Biochemist: The target is the crossover junction endodeoxyribonuclease RuvC from Methylacidiphilum.

Target sequence: MNKPIRILGIDPAIRKMGYGIVESNGDSVQLISYGVINGNGNDQVRRLRQLYDGLFEIVQKYVPEQVAMESVIFVQNRKTAIDMGAARGVALLLFSLKDLPVFEYSPRTVKIAATGRGSARKEQVSFMVRAILSLNYSPPADAADALAVALAHVHNLWNVRKGYDFIS

Starting nanobody, numbered sequentially: QLQLVESGGGLVQAGGSMRLSCAASGSISGYKMGWHRQAPGKQRELVAAISDEGTAYDDSVKGRFTISRDNTKNTVYLQMNSLKVEDTAVYYCARFRGVFFEFDYWGQGTQVTVSS

Structural biologist: Every complex here is a model, and every binding outcome is predicted rather than measured.

Biochemist: What does E53R+F101N do to the binder?

Structural biologist: Predicted binding is about the same, so the starting design remains the running best. In CDR2, arginine grazes target S134 just as glutamate does. In CDR3, N101 keeps phenylalanine's contacts with target A114, T115 and M128, adding a hydrogen bond to the T115 backbone that may offset losing the ring.

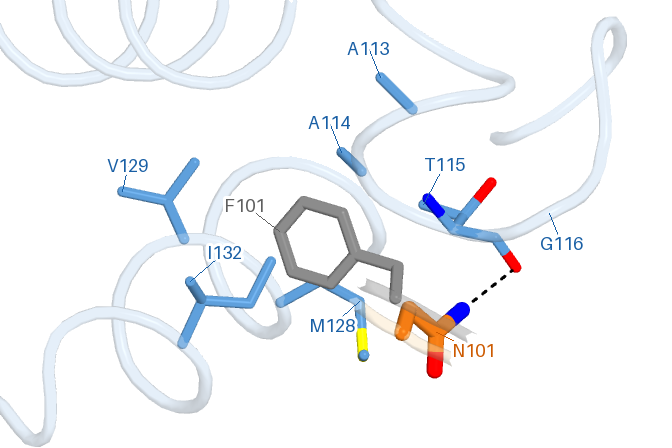
F101N is shown with the old side chain gray, the new one orange, and target residues including A114, T115 and M128 blue. Each close-up shows one of several predicted models, with close polar atoms joined by dashes; only those that persist from model to model count as bonds in the text.

Biochemist: How about G54Y+V99T?

Structural biologist: Predicted binding is weaker. G54 in CDR2 skims target S134 and N136, while V99 in CDR3 rests against target S28 and V29. The variant cannot be placed reliably; crowding at 54 or added polarity at 99 could be responsible.

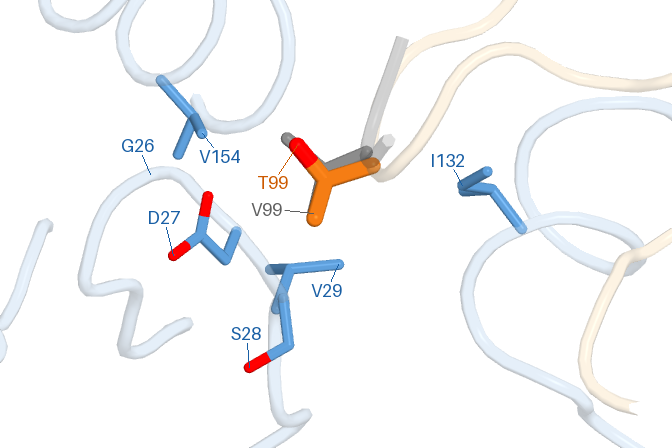
V99T is shown near target S28 and V29.

Biochemist: And T55A+E102G?

Structural biologist: This gives weaker predicted binding. T55 in CDR2 only brushes target L135 and N136, as E102 in CDR3 does target H155. Such light contacts explain little, and the variant has no dependable placement.

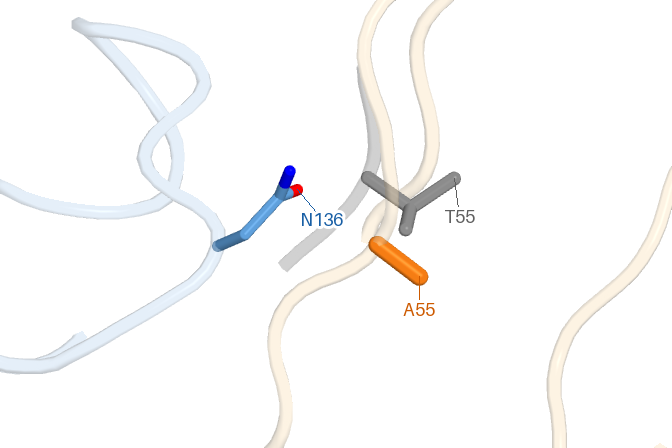
T55A is shown beside target N136.

Biochemist: What happens with D58Y+F103P?

Structural biologist: Predicted binding is stronger, making this the running best. In CDR2, D58 meets only target F127, whereas tyrosine's broad ring also reaches E123 and Q124 along that helix. In CDR3, F103 has no steady contact, and proline just grazes target F166.

The binder also shifts: its F100 gains target I132 and L151 but loses W158, its F101 trades target T115 for A131, and its K32 leaves target I132. Both tyrosine's added surface and a proline-shaped loop may contribute.

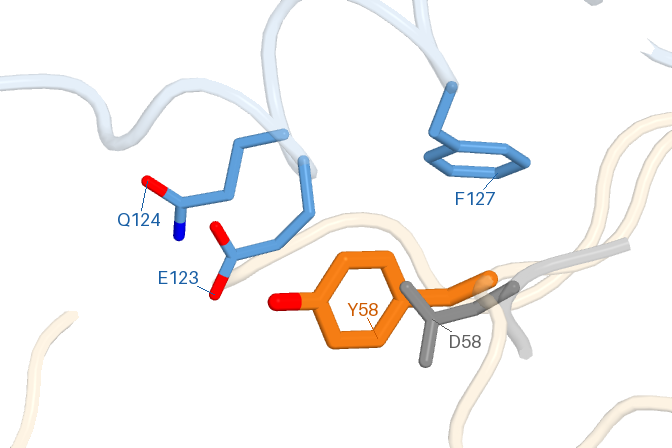
D58Y is shown with target E123, Q124 and F127.

Biochemist: From there, what about V99G+F101N?

Structural biologist: Predicted binding is much weaker. V99 lies against target D27, S28 and V29, and F101 against target M128, A131 and I132. Both changes remove nonpolar surface, and no convincing complex emerges. F101N is tolerated in the earlier pairing, so the glycine or the shifted pose may make the difference.

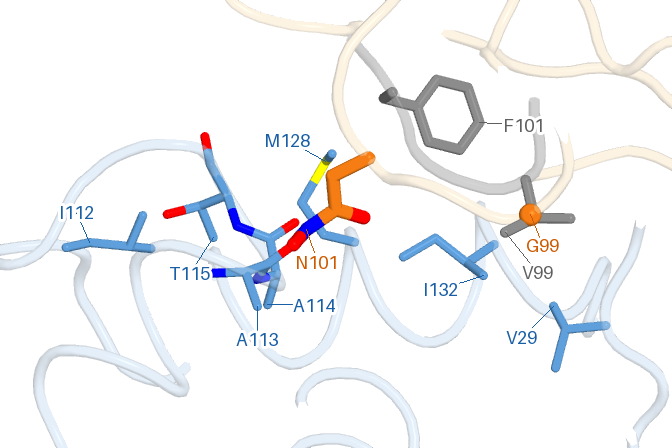
V99G and F101N are shown with target V29, M128 and I132.

Biochemist: How does Y58R+F100Y fare?

Structural biologist: It has much weaker predicted binding. Arginine removes the ring lying on target E123, Q124 and F127. F100 in CDR3 nestles among target I132, L151, V154 and H155, a largely nonpolar patch where a hydroxyl could be costly to bury. The new contacts are unresolved.

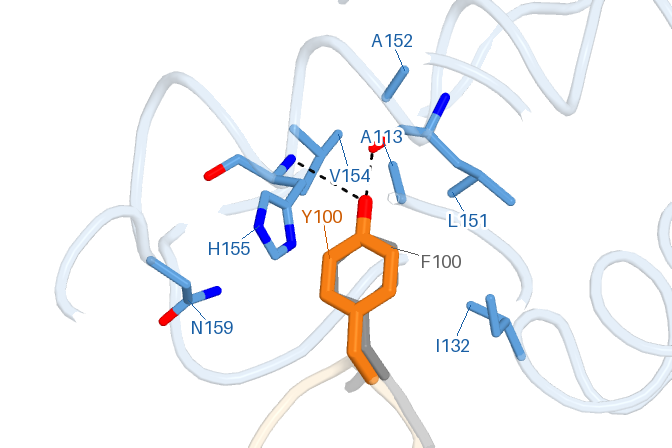
F100Y is shown among target I132, L151, V154 and H155.

Biochemist: What about G98T+E102F in CDR3?

Structural biologist: Binding is predicted to be far weaker, with no reliable pose. G98 has no steady contact, though its flexibility may matter to the loop. In the running best, E102 hydrogen-bonds to target H155, which a phenylalanine side chain cannot replicate.

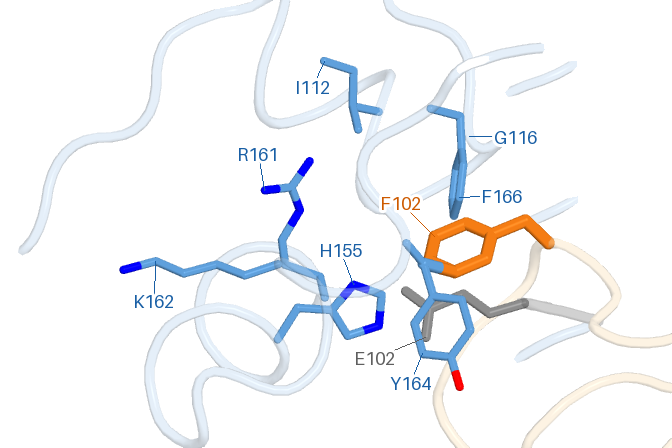
E102F is shown near target H155, R161 and K162.

Biochemist: And A49Y+V99W?

Structural biologist: Predicted binding becomes much weaker. A49 in CDR2 lightly meets target A131, and V99 sits against target D27, S28 and V29. Either large ring might crowd the interface, but the variant's position is too uncertain to tell.

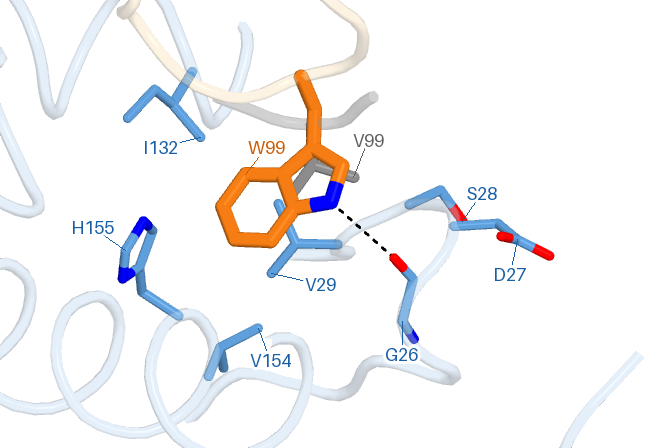
V99W is shown beside target D27, S28 and V29.

Biochemist: What does E53K+A56T do?

Structural biologist: It makes predicted binding stronger, and both CDR2 changes join the running best. K53 settles against target S134, which glutamate only skims. A56 contacts target A131, while the branched threonine also reaches F127 and R130. Both seem to improve the fit, so neither takes sole credit.

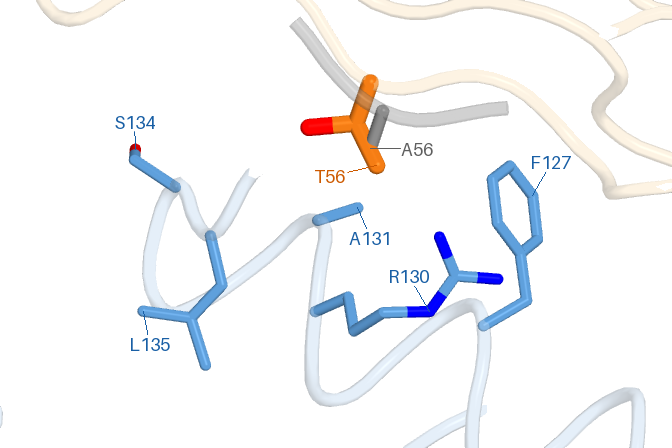
A56T is shown with target F127, R130 and A131.

Biochemist: How about R95Y+F101V?

Structural biologist: Predicted binding is far weaker, and no clear arrangement emerges. R95 has no lasting target contact, so any effect may come through CDR3's shape. Valine is nonpolar but probably too short to replace F101 across target M128, A131 and I132.

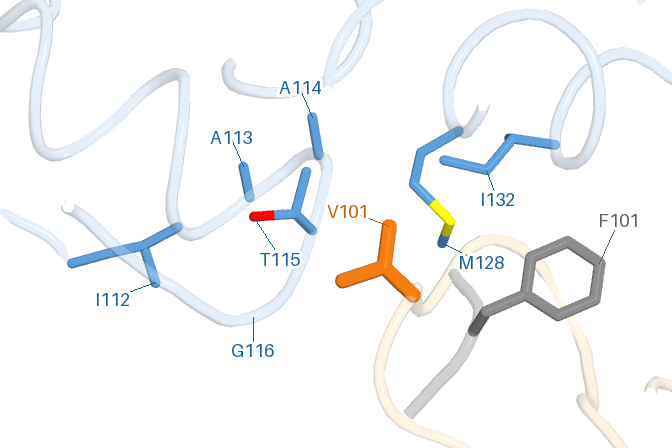
F101V is shown near target M128 and I132.

Biochemist: And F100E+F101N?

Structural biologist: Much weaker binding is predicted. F100 covers target I132, L151, V154 and H155, and F101 covers target M128, A131 and I132. The variant cannot be positioned confidently, plausibly because charged and polar replacements suit this greasy surface poorly.

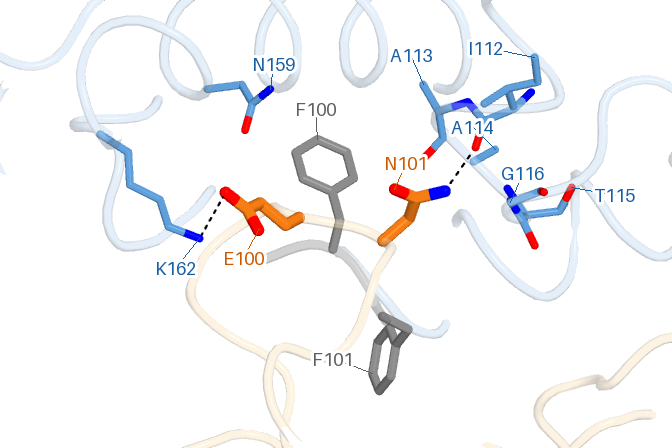
F100E and F101N are shown with target A113, A114, N159 and K162.

Biochemist: What happens with F96Y+F101Y?

Structural biologist: Predicted binding is stronger, and this becomes the running best. Y101 retains phenylalanine's contacts with target M128, A131 and I132 and adds a hydrogen bond to the A131 backbone. Neither ring at CDR3 position 96 makes steady contact. The pose shifts, and binder R97 leaves target K162. The added bond is a plausible cause, though an indirect effect of Y96 remains possible.

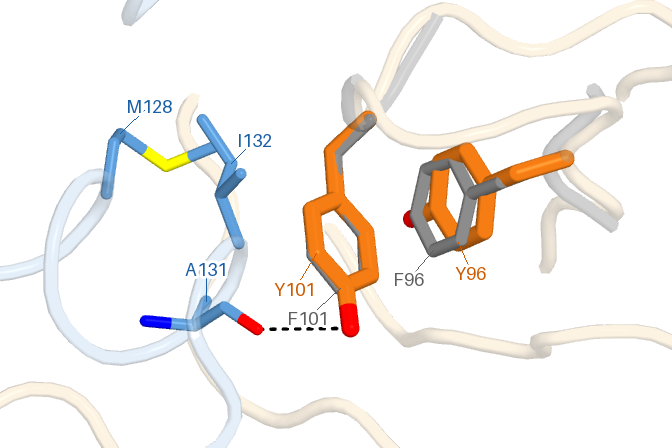
F96Y and F101Y are shown with target M128, A131 and I132.

Biochemist: How does T56D+F100L compare?

Structural biologist: Its predicted binding is much weaker, without a trustworthy pose. Aspartate introduces charge where T56 fits against target F127, R130 and A131. Leucine stays nonpolar but may not fill F100's space among target I132, L151, V154 and H155.

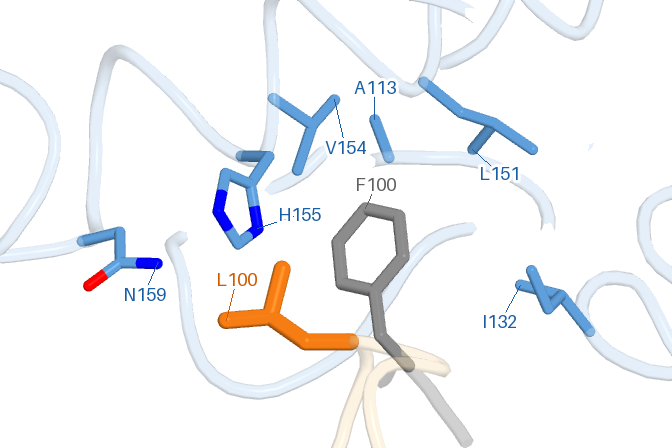
F100L is shown among target I132, L151, V154 and H155.

Biochemist: What about Y58D+E102G?

Structural biologist: Predicted binding is far weaker. Y58 now lies on target F127 and hydrogen-bonds to target R121, while E102 bonds to target H155. The new contacts are uncertain, but shortening both side chains probably sacrifices these interactions.

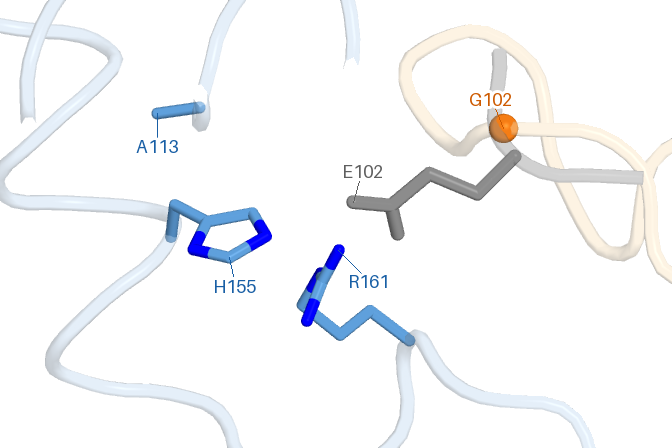
E102G is overlaid on the earlier design's pose, near target H155 and R161.

Biochemist: And Y58F+Y101N?

Structural biologist: The pair makes predicted binding much weaker. F58 keeps target F127 but loses the bond to R121. N101 touches target M128 and bonds to its backbone, but gives up A131 and I132. Elsewhere, binder Q43 stops resting against target R117. New hydrogen bonds from binder S51, K53 and K62 to target S134, V29 and N136, respectively, apparently cannot compensate.

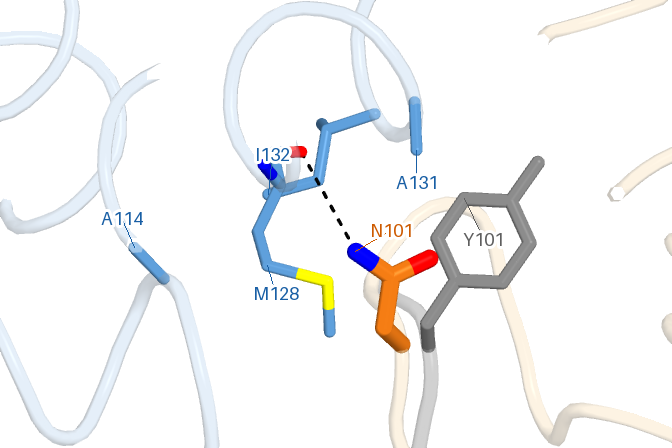
Y101N is shown with target M128, A131 and I132.

Biochemist: What does K53Q+V99L give?

Structural biologist: It gives weaker predicted binding. Glutamine only brushes target S134, where lysine sits snugly. L99 keeps valine's contacts with target S28 and V29 and adds D27. The looser contact at 53 may be the cost, or leucine's shape may fit less well despite its reach.

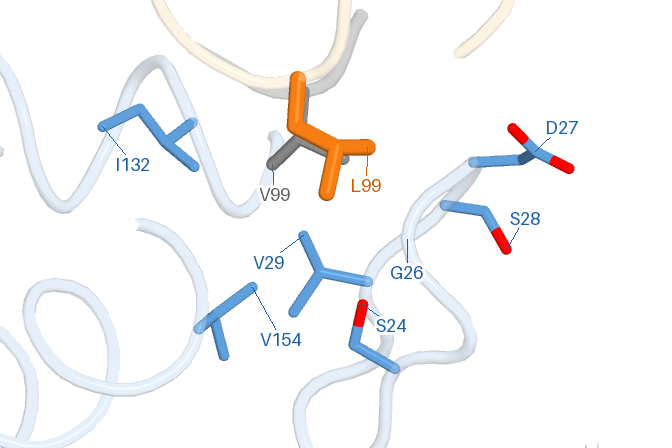
V99L is shown beside target D27, S28 and V29.

Biochemist: How about T56A+Y58D?

Structural biologist: Predicted binding is much weaker with these starting residues restored, and the pose is uncertain. T56 meets target F127, R130 and A131, and Y58 engages target F127 and R121. The smaller replacements probably cover less of the helix around F127.

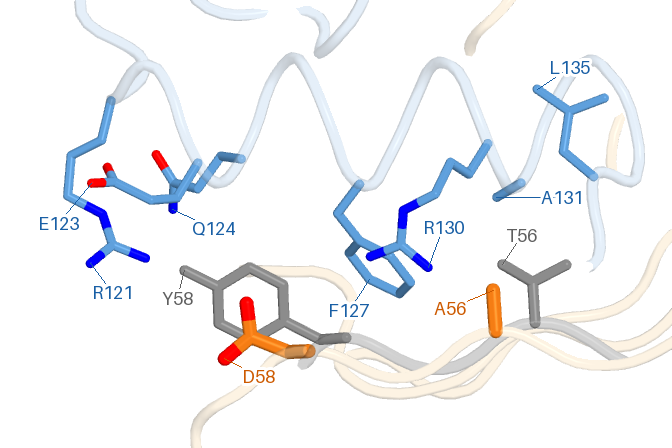
T56A and Y58D are shown with target R121, F127, R130 and A131.

Biochemist: And Y101N+E102G?

Structural biologist: Far weaker binding is predicted, with no reliable placement. Asparagine removes the ring spanning target M128, A131 and I132, and glycine removes the side chain bonded to target H155. Together they probably loosen CDR3's hold.

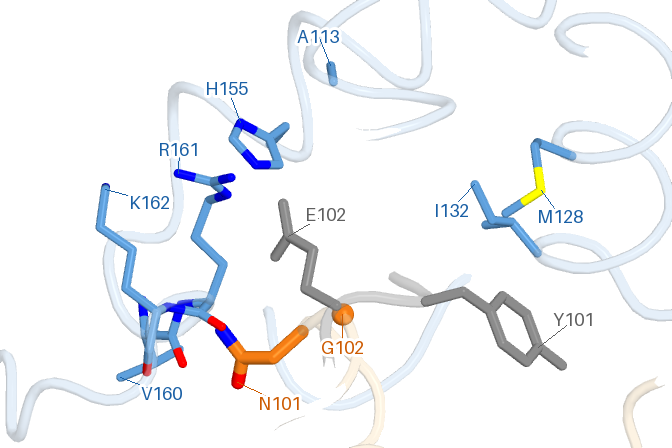
Y101N and E102G are overlaid on the earlier design's pose, near target M128, I132 and H155.

Biochemist: Which design is best overall?

Structural biologist: The one carrying E53K+A56T+D58Y+F96Y+F101Y+F103P. Its predicted binding is much stronger than the starting design's, with moderate confidence in the modeled interface.

Final sequence: QLQLVESGGGLVQAGGSMRLSCAASGSISGYKMGWHRQAPGKQRELVAAISDKGTTYYDSVKGRFTISRDNTKNTVYLQMNSLKVEDTAVYYCARYRGVFYEPDYWGQGTQVTVSS

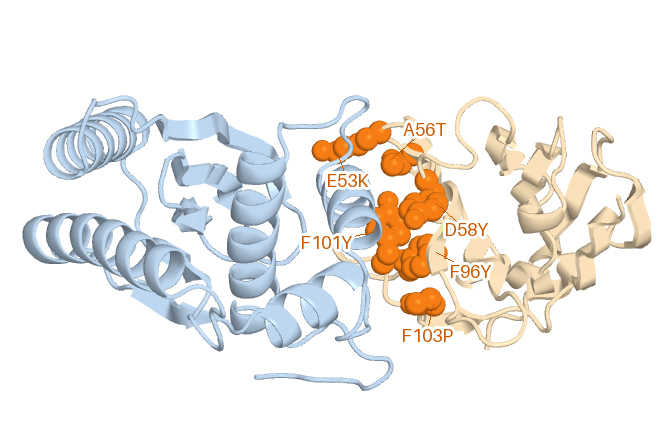
The whole final complex is shown with the target pale blue, the binder pale orange, and side chains that differ from the start as orange spheres.

Biochemist: What does this target want from a binder?

Structural biologist: The predictions favor aromatic rings against its nonpolar helical surface: phenylalanine at binder position 100 among target I132, L151, V154 and H155, tyrosine at 101 across target M128, A131 and I132, and tyrosine at 58 on target F127. Hydroxyls seem useful where they find partners, as binder Y101 does in the target's A131 backbone and Y58 in its R121.

Around those rings, the predictions favor compact, branched side chains at binder T56 and V99, lysine at 53 against target S134, and glutamate at 102 bonding to target H155. Unchanged binder residues add support: L46 lies on target F127 and M128, Q43 bonds to target R117, and target R130 forms a salt bridge with binder D59 and a hydrogen bond with the Y57 backbone.

Since the changes come in pairs, single-position lessons remain inferences. In the final pose, the predictions favor keeping all three rings, and they argue against polarity at 100, large rings at 49 or 99, and glycine at 99 or 102.